The binder covered a largely nonpolar surface of a CheW-like domain-containing protein from Hungatella, formed by several strands, a proline-rich loop and the C-terminal end of the chain. The binder itself was a three-helix miniprotein of 66 residues. All structures and outcomes described here were computed, and none was checked by experiment.

Target sequence: MNDLDQAKEKEGGEELEFLCVRMTDAVYGFELPHIREIIWDSRITPVPCVPDYYEGLCNWKGTIITAASLSRMTGTKESGYGDQPVVIITETGALQCGFLVREEPEILRVPADARLTGDTPDRIGEILKIKGAYAWENEVIYVIDAEETLKCMVVFD

Starting binder sequence: GKIELKTSSEKFIYEWAKKVVETKDEEKIREFEDFLKELLKRGEMRPQLEAFYNIFLEVKEEIENQ

At the start, binder helix 1 reached the target's strands and C-terminus, helix 2 lay beside the loop around target P48, and helix 3 met target I64. Each variant was compared with its parent, the best design up to that point. Mutations always refer to the binder.

## Variant 1

E15H+Q48M appeared to leave predicted binding unchanged. In helix 1, E15 had grazed target F156, whereas histidine found no lasting partner. In helix 3, methionine gave up Q48's hydrogen bonds to the backbone of target G62 and I64 but lay against T63 and I64, perhaps in compensation. The starting design remained the parent.

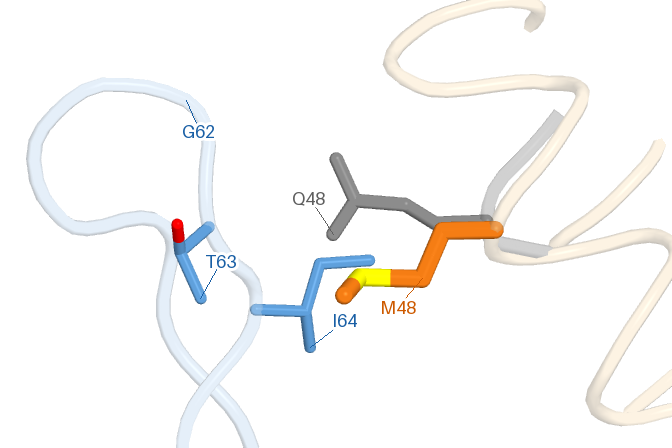
Q48M beside target G62, T63 and I64, with the old side chain gray, the new one orange and target residues blue, as in all close-ups. Throughout, dashed lines are the polar contacts of just the one model drawn; the discussion ignores those that don't recur across predictions.

## Variant 2

F12Q+E31Y gave a large loss of predicted affinity. F12, in helix 1, had nestled among target V47, V50, Y54, L57 and T66. Glutamine kept T66 but otherwise turned to V154, F156 and the M153 backbone. Tyrosine in helix 2 touched target P48, as E31 had, so removing the ring from its hydrophobic site was the likelier cause.

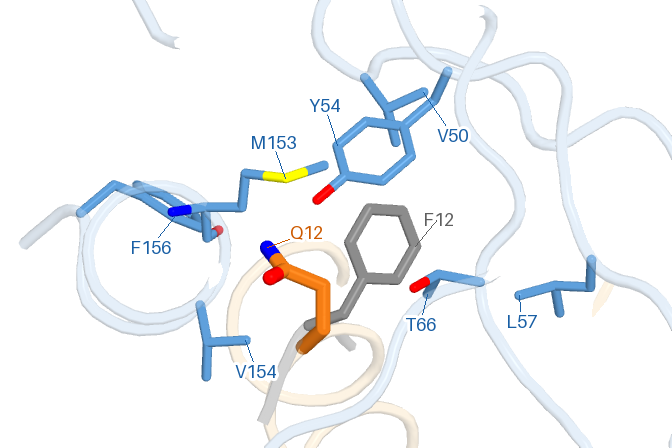
F12Q with target V50, Y54, L57, T66, M153, V154 and F156.

## Variant 3

Introducing E15W+F52S was predicted to weaken binding greatly. Tryptophan reached target V155, but serine in helix 3 lost the contact that F52 had made with target I64. A small polar side chain probably covered this isoleucine poorly, although the bulky tryptophan may also have contributed.

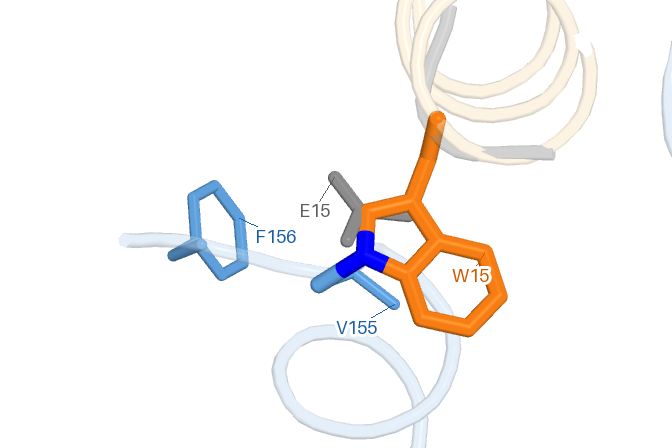
E15W with target V155 and F156.

## Variant 4

Predicted affinity after F12Y+K28L stood far below the parent's. Leucine in helix 2 made firmer contact with target C49 than lysine had. Tyrosine, however, lost target V47, V50, Y54 and L57 and lay against T66, M153 and V154, while binder W16 moved toward the vacated site. The added hydroxyl may have been hard to accommodate there.

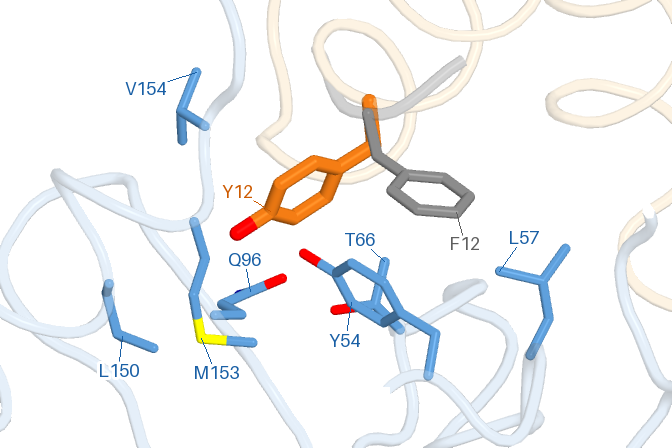
F12Y with target Y54, L57, T66, M153 and V154.

## Variant 5

Of the parent and E15P+F32H, the parent was by far the better predicted binder. The variant could not be placed reliably on the target, so its contacts were unknown. Proline may have disrupted helix 1, since it lacks a backbone amide hydrogen. Histidine also added polarity to helix 2, where F32 had skimmed target V47, P48 and C49.

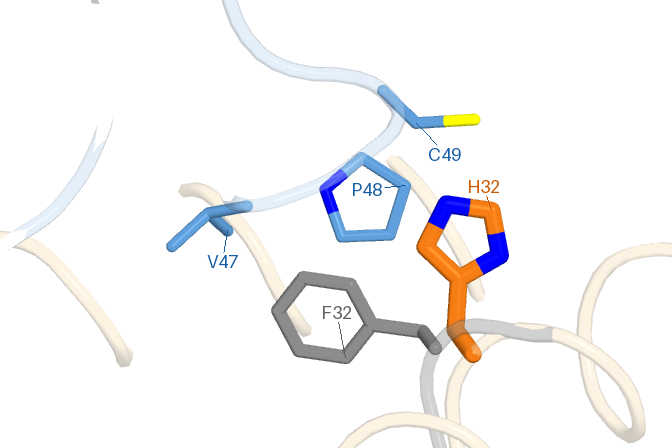
F32H with target V47, P48 and C49.

## Variant 6

K6M+S9Q appeared to disfavor binding strongly in the model. The loop residue K6 had only brushed target A94, and methionine made no persistent contact. In helix 1, S9 had hydrogen-bonded to the backbone of target I64; the longer glutamine rested against I65 instead. Binder F12 also lost target L57, suggesting that the larger residue had disturbed the helix's seating.

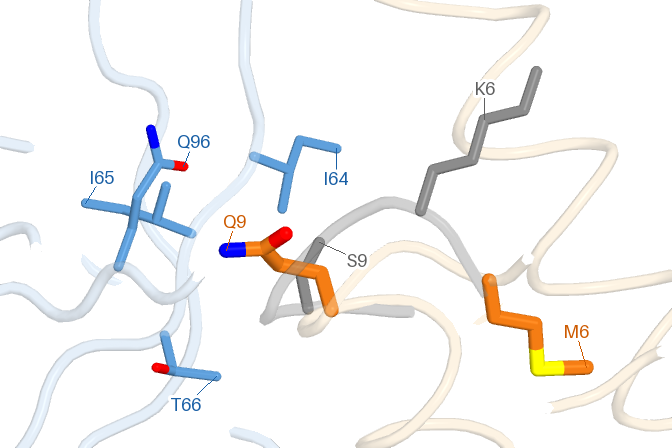
S9Q and K6M with target I64, I65, T66 and Q96.

## Variant 7

E15N+M45Q brought a gain in predicted affinity. Asparagine settled against target F156, which glutamate had scarcely reached, and a short, neutral side chain plausibly suited that ring better. Glutamine, in the loop before helix 3, kept methionine's contacts with target G62 and I64. Neither mutation was tested alone, and both were carried into the new parent.

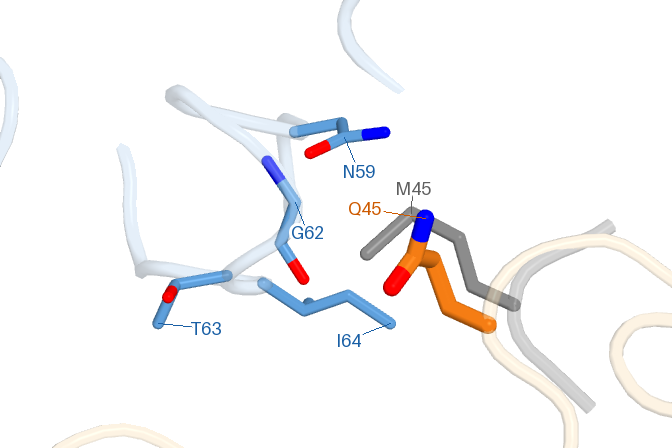
M45Q with target N59, G62, T63 and I64.

## Variant 8

With W16V+E31I, binding was expected to stay about the same. In helix 1, W16 had covered target V50, P51 and Y54, whereas valine touched V50 and F156. Isoleucine retained E31's contact with target P48. Either the large ring was dispensable or isoleucine offset its loss. The parent was kept.

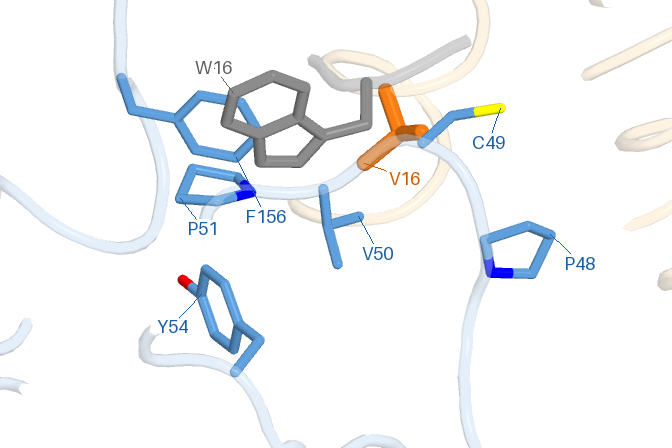
W16V with target V50, P51, Y54 and F156.

## Variant 9

Predicted affinity after V20I+Q48M fell well below the parent's. Isoleucine in helix 1 touched target C49, as valine had. Methionine again lost the backbone hydrogen bonds to target G62 and I64, this time without gaining T63. Because Q48M had been tolerated in variant 1, the loss may have reflected extra bulk at position 20 or the changed background.

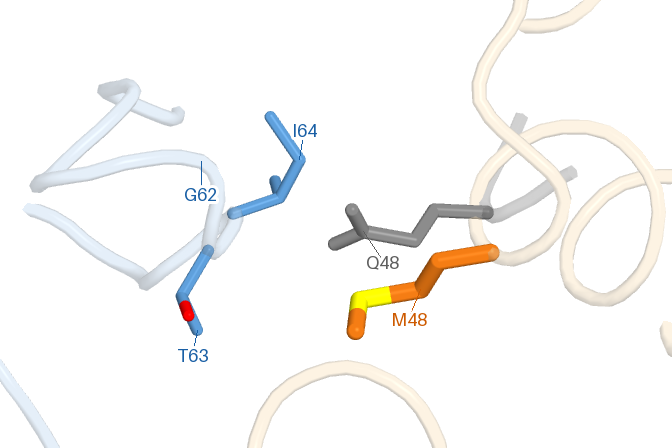
Q48M with target G62, T63 and I64.

## Variant 10

Between the parent and W16E+Q45L, the prediction favored neither. Glutamate kept only target V50 from tryptophan's contacts, while leucine added target N59 to G62 and I64. A second, very different replacement for W16 had thus been tolerated, although the broader leucine contact could have masked a cost. The parent stayed in place.

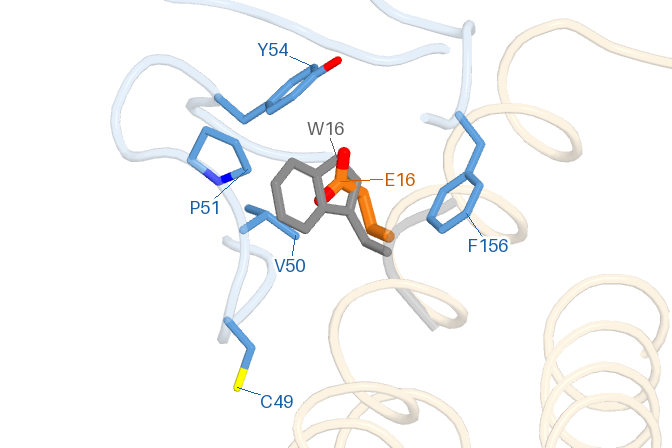
W16E with target V50, P51 and Y54.

## Variant 11

L39M+F52Y appeared highly unfavorable for predicted binding, and no dependable arrangement of the complex emerged. In the parent, L39 in helix 2 had lightly touched target T45 and L57, and F52 had rested on target I64. A longer chain or an added hydroxyl may have crowded this region, but there were no reliable contacts to show it.

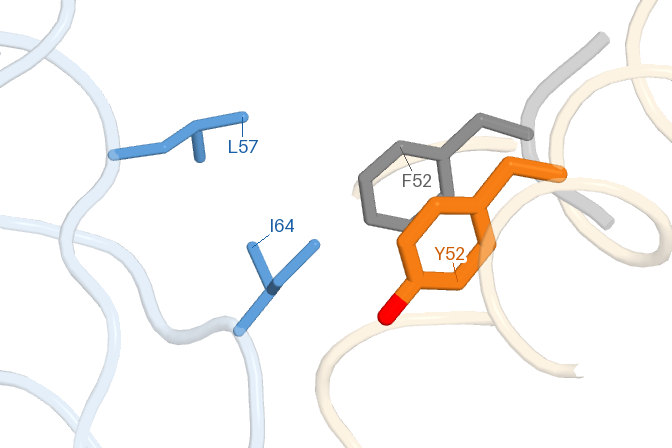
F52Y with target L57 and I64.

## Variant 12

V20L+L49R produced a loss of predicted affinity. Leucine at position 20 loosened the contact with target C49, and binder F12 lost target L57. Arginine in helix 3 still touched target I64, as L49 had, but brought a charge to a nonpolar neighbor. Either mutation could have been responsible.

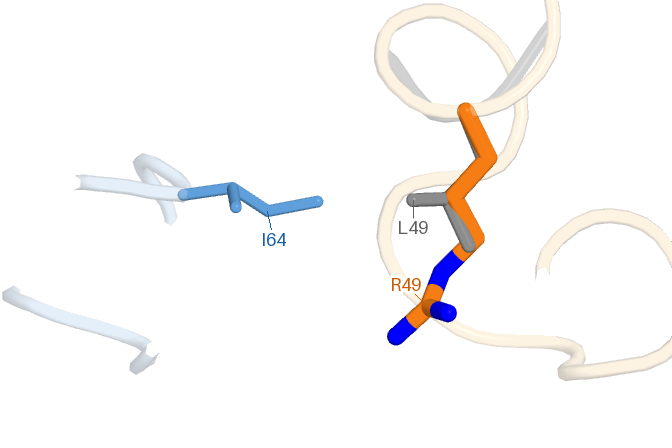
L49R with target I64.

## Variant 13

Introducing E31I+L49V was predicted to improve binding. Isoleucine offered target P48 a hydrocarbon surface in place of an acidic side chain, while the shorter valine largely withdrew from target I64. Elsewhere, binder E44 formed a salt bridge with target R43. E31I had given no net gain alongside W16V, so the credit could not be divided. Both mutations entered the new parent.

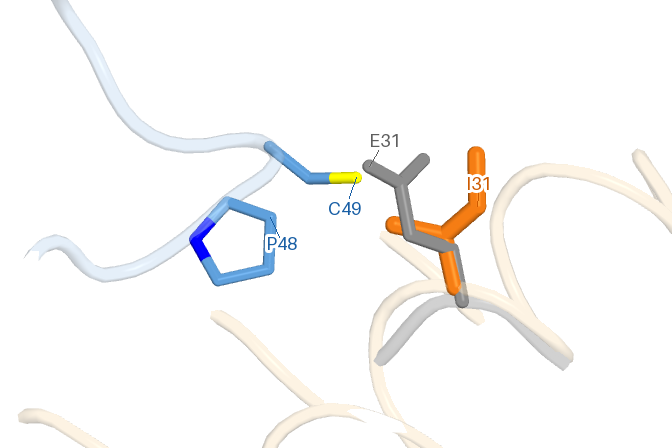
E31I with target P48 and C49.

## Variant 14

Predicted affinity after S8A+W16Q lay below the parent's. In helix 1, alanine preserved S8's contact with target L95 but lost its hydrogen bonds to Q96. Glutamine at position 16 kept target V50 and gave up P51 and Y54. Since earlier W16 replacements had been tolerated, the missing serine hydroxyl was the more plausible cause.

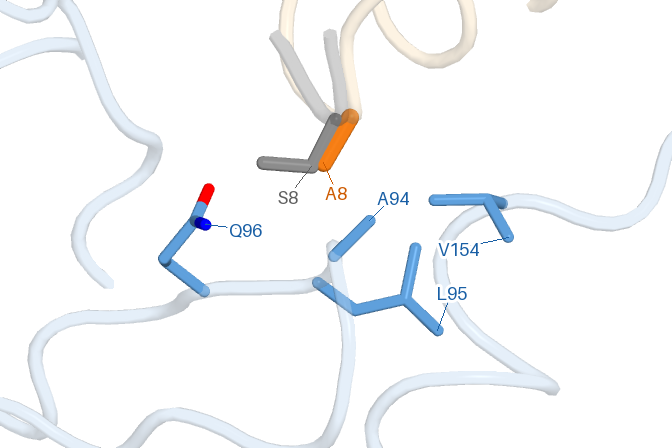
S8A with target A94, L95, Q96 and V154.

## Variant 15

Of the parent and S8T+F12V, the parent was the better predicted binder. Threonine preserved the contact with target L95 and hydrogen-bonded to the backbone of A94 and Q96. Valine touched target T66 and V154 but lost V47, Y54 and L57. Binder W16 shifted onto V47, L57 and T66, perhaps partly filling the space left by the smaller residue.

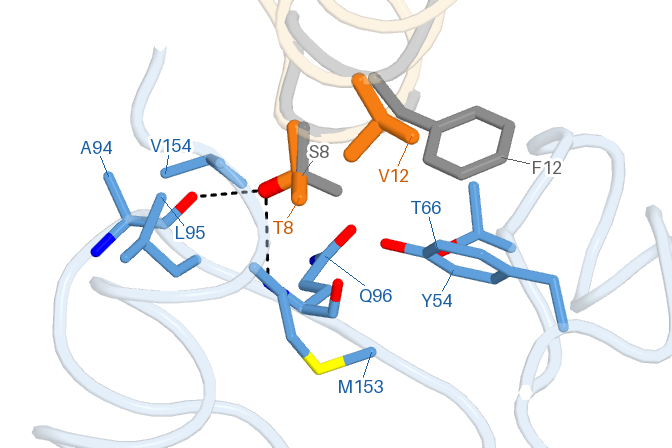
F12V and S8T with target Y54, T66, A94, L95, Q96 and V154.

## Variant 16

F12L+Q45L appeared to disfavor binding strongly in the model. Leucine at position 12 touched target Y54 and V154 but lost V47, L57 and T66. Leucine at position 45 spread from target I64 onto N59, G62 and T63. Q45L had been tolerated in variant 10, which pointed to position 12: hydrophobicity apparently could not substitute for phenylalanine's size and flat shape.

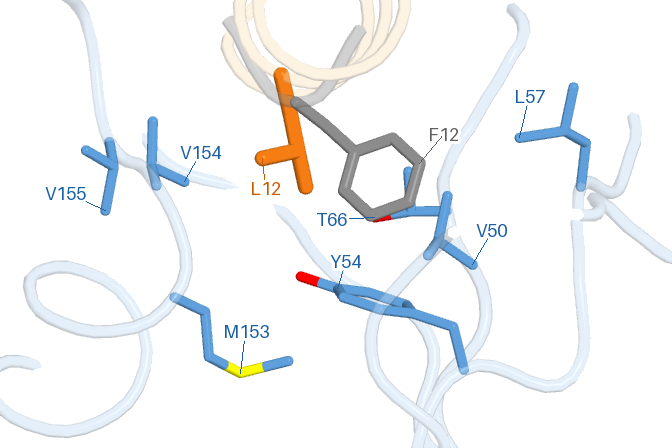
F12L with target Y54, L57, T66 and V154.

## Variant 17

L5F+F32V left predicted affinity level with the parent's. L5, in the N-terminal loop, had leaned on target F156, and F32 had skirted target V47, P48 and C49. Neither replacement held a consistent contact, suggesting that both positions were peripheral, though new contacts from binder F12 and N15 may have compensated. The mutations were not retained.

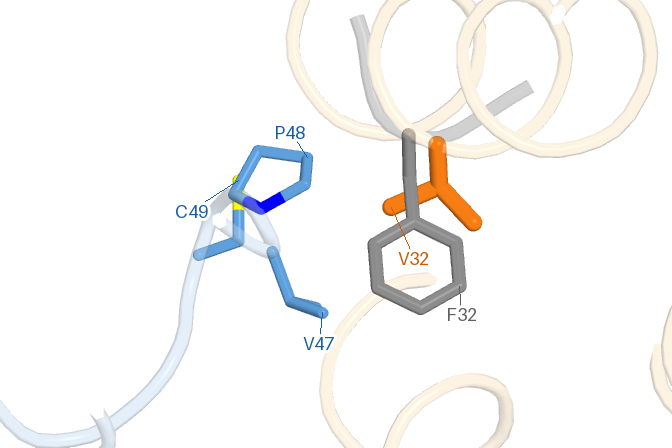
F32V with target V47, P48 and C49.

## Variant 18

With L5R+K18R, binding was expected to change little. Arginine at position 5 lost leucine's contact with target F156. In helix 1, K18 had only glanced off target F156 and D157, whereas arginine lay against the F156 ring. One contact may simply have replaced the other, and the parent was unchanged.

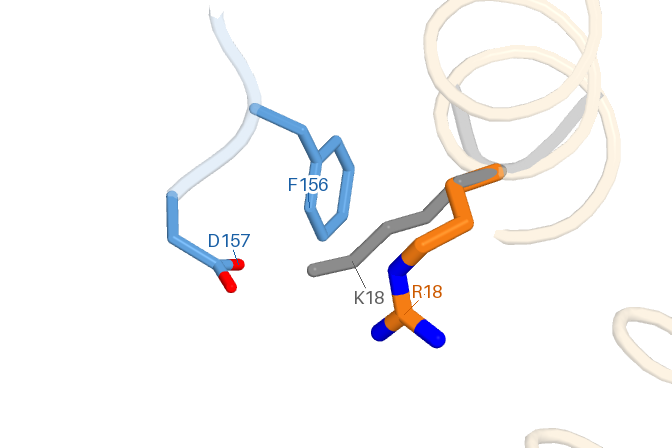
K18R with target F156 and D157.

## The resulting design

The best design was variant 13, carrying E15N+E31I+M45Q+L49V. It was predicted to bind far better than the starting design, and its interface was modelled with confidence.

Final binder sequence: GKIELKTSSEKFIYNWAKKVVETKDEEKIRIFEDFLKELLKRGEQRPQVEAFYNIFLEVKEEIENQ

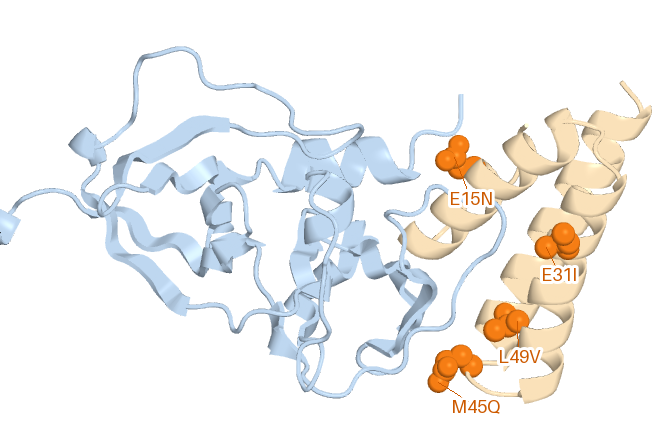
The final complex, with the target pale blue, the binder pale orange and side chains that differ from the start as orange spheres.

## What the predictions favored

The clearest preference was for phenylalanine at binder position 12, against target V47, Y54, L57 and T66. Every variant with glutamine, tyrosine, valine or leucine there lost predicted affinity. Nearby, small hydroxyl-bearing residues at positions 8 and 9 supplied hydrogen bonds to target Q96 and I64, and variants with S8A or S9Q fared worse.

Around target I64, the predictions favored keeping F52, without added polarity. Binder Q48 bonded to the target backbone there, although methionine was tolerated once. Along the target's P48 and C49, the best design placed the nonpolar I31, F35 and V20, and both variants that enlarged position 20 were predicted to bind more weakly.

The gains came in pairs: neutral amides at positions 15 and 45, beside target F156 and I64, and branched hydrocarbons at positions 31 and 49. Positions 5, 16 and 18 appeared more permissive. With the caution that every mutation had a partner, the predictions argued against proline within helix 1, charge at position 49 and, above all, any replacement of F12.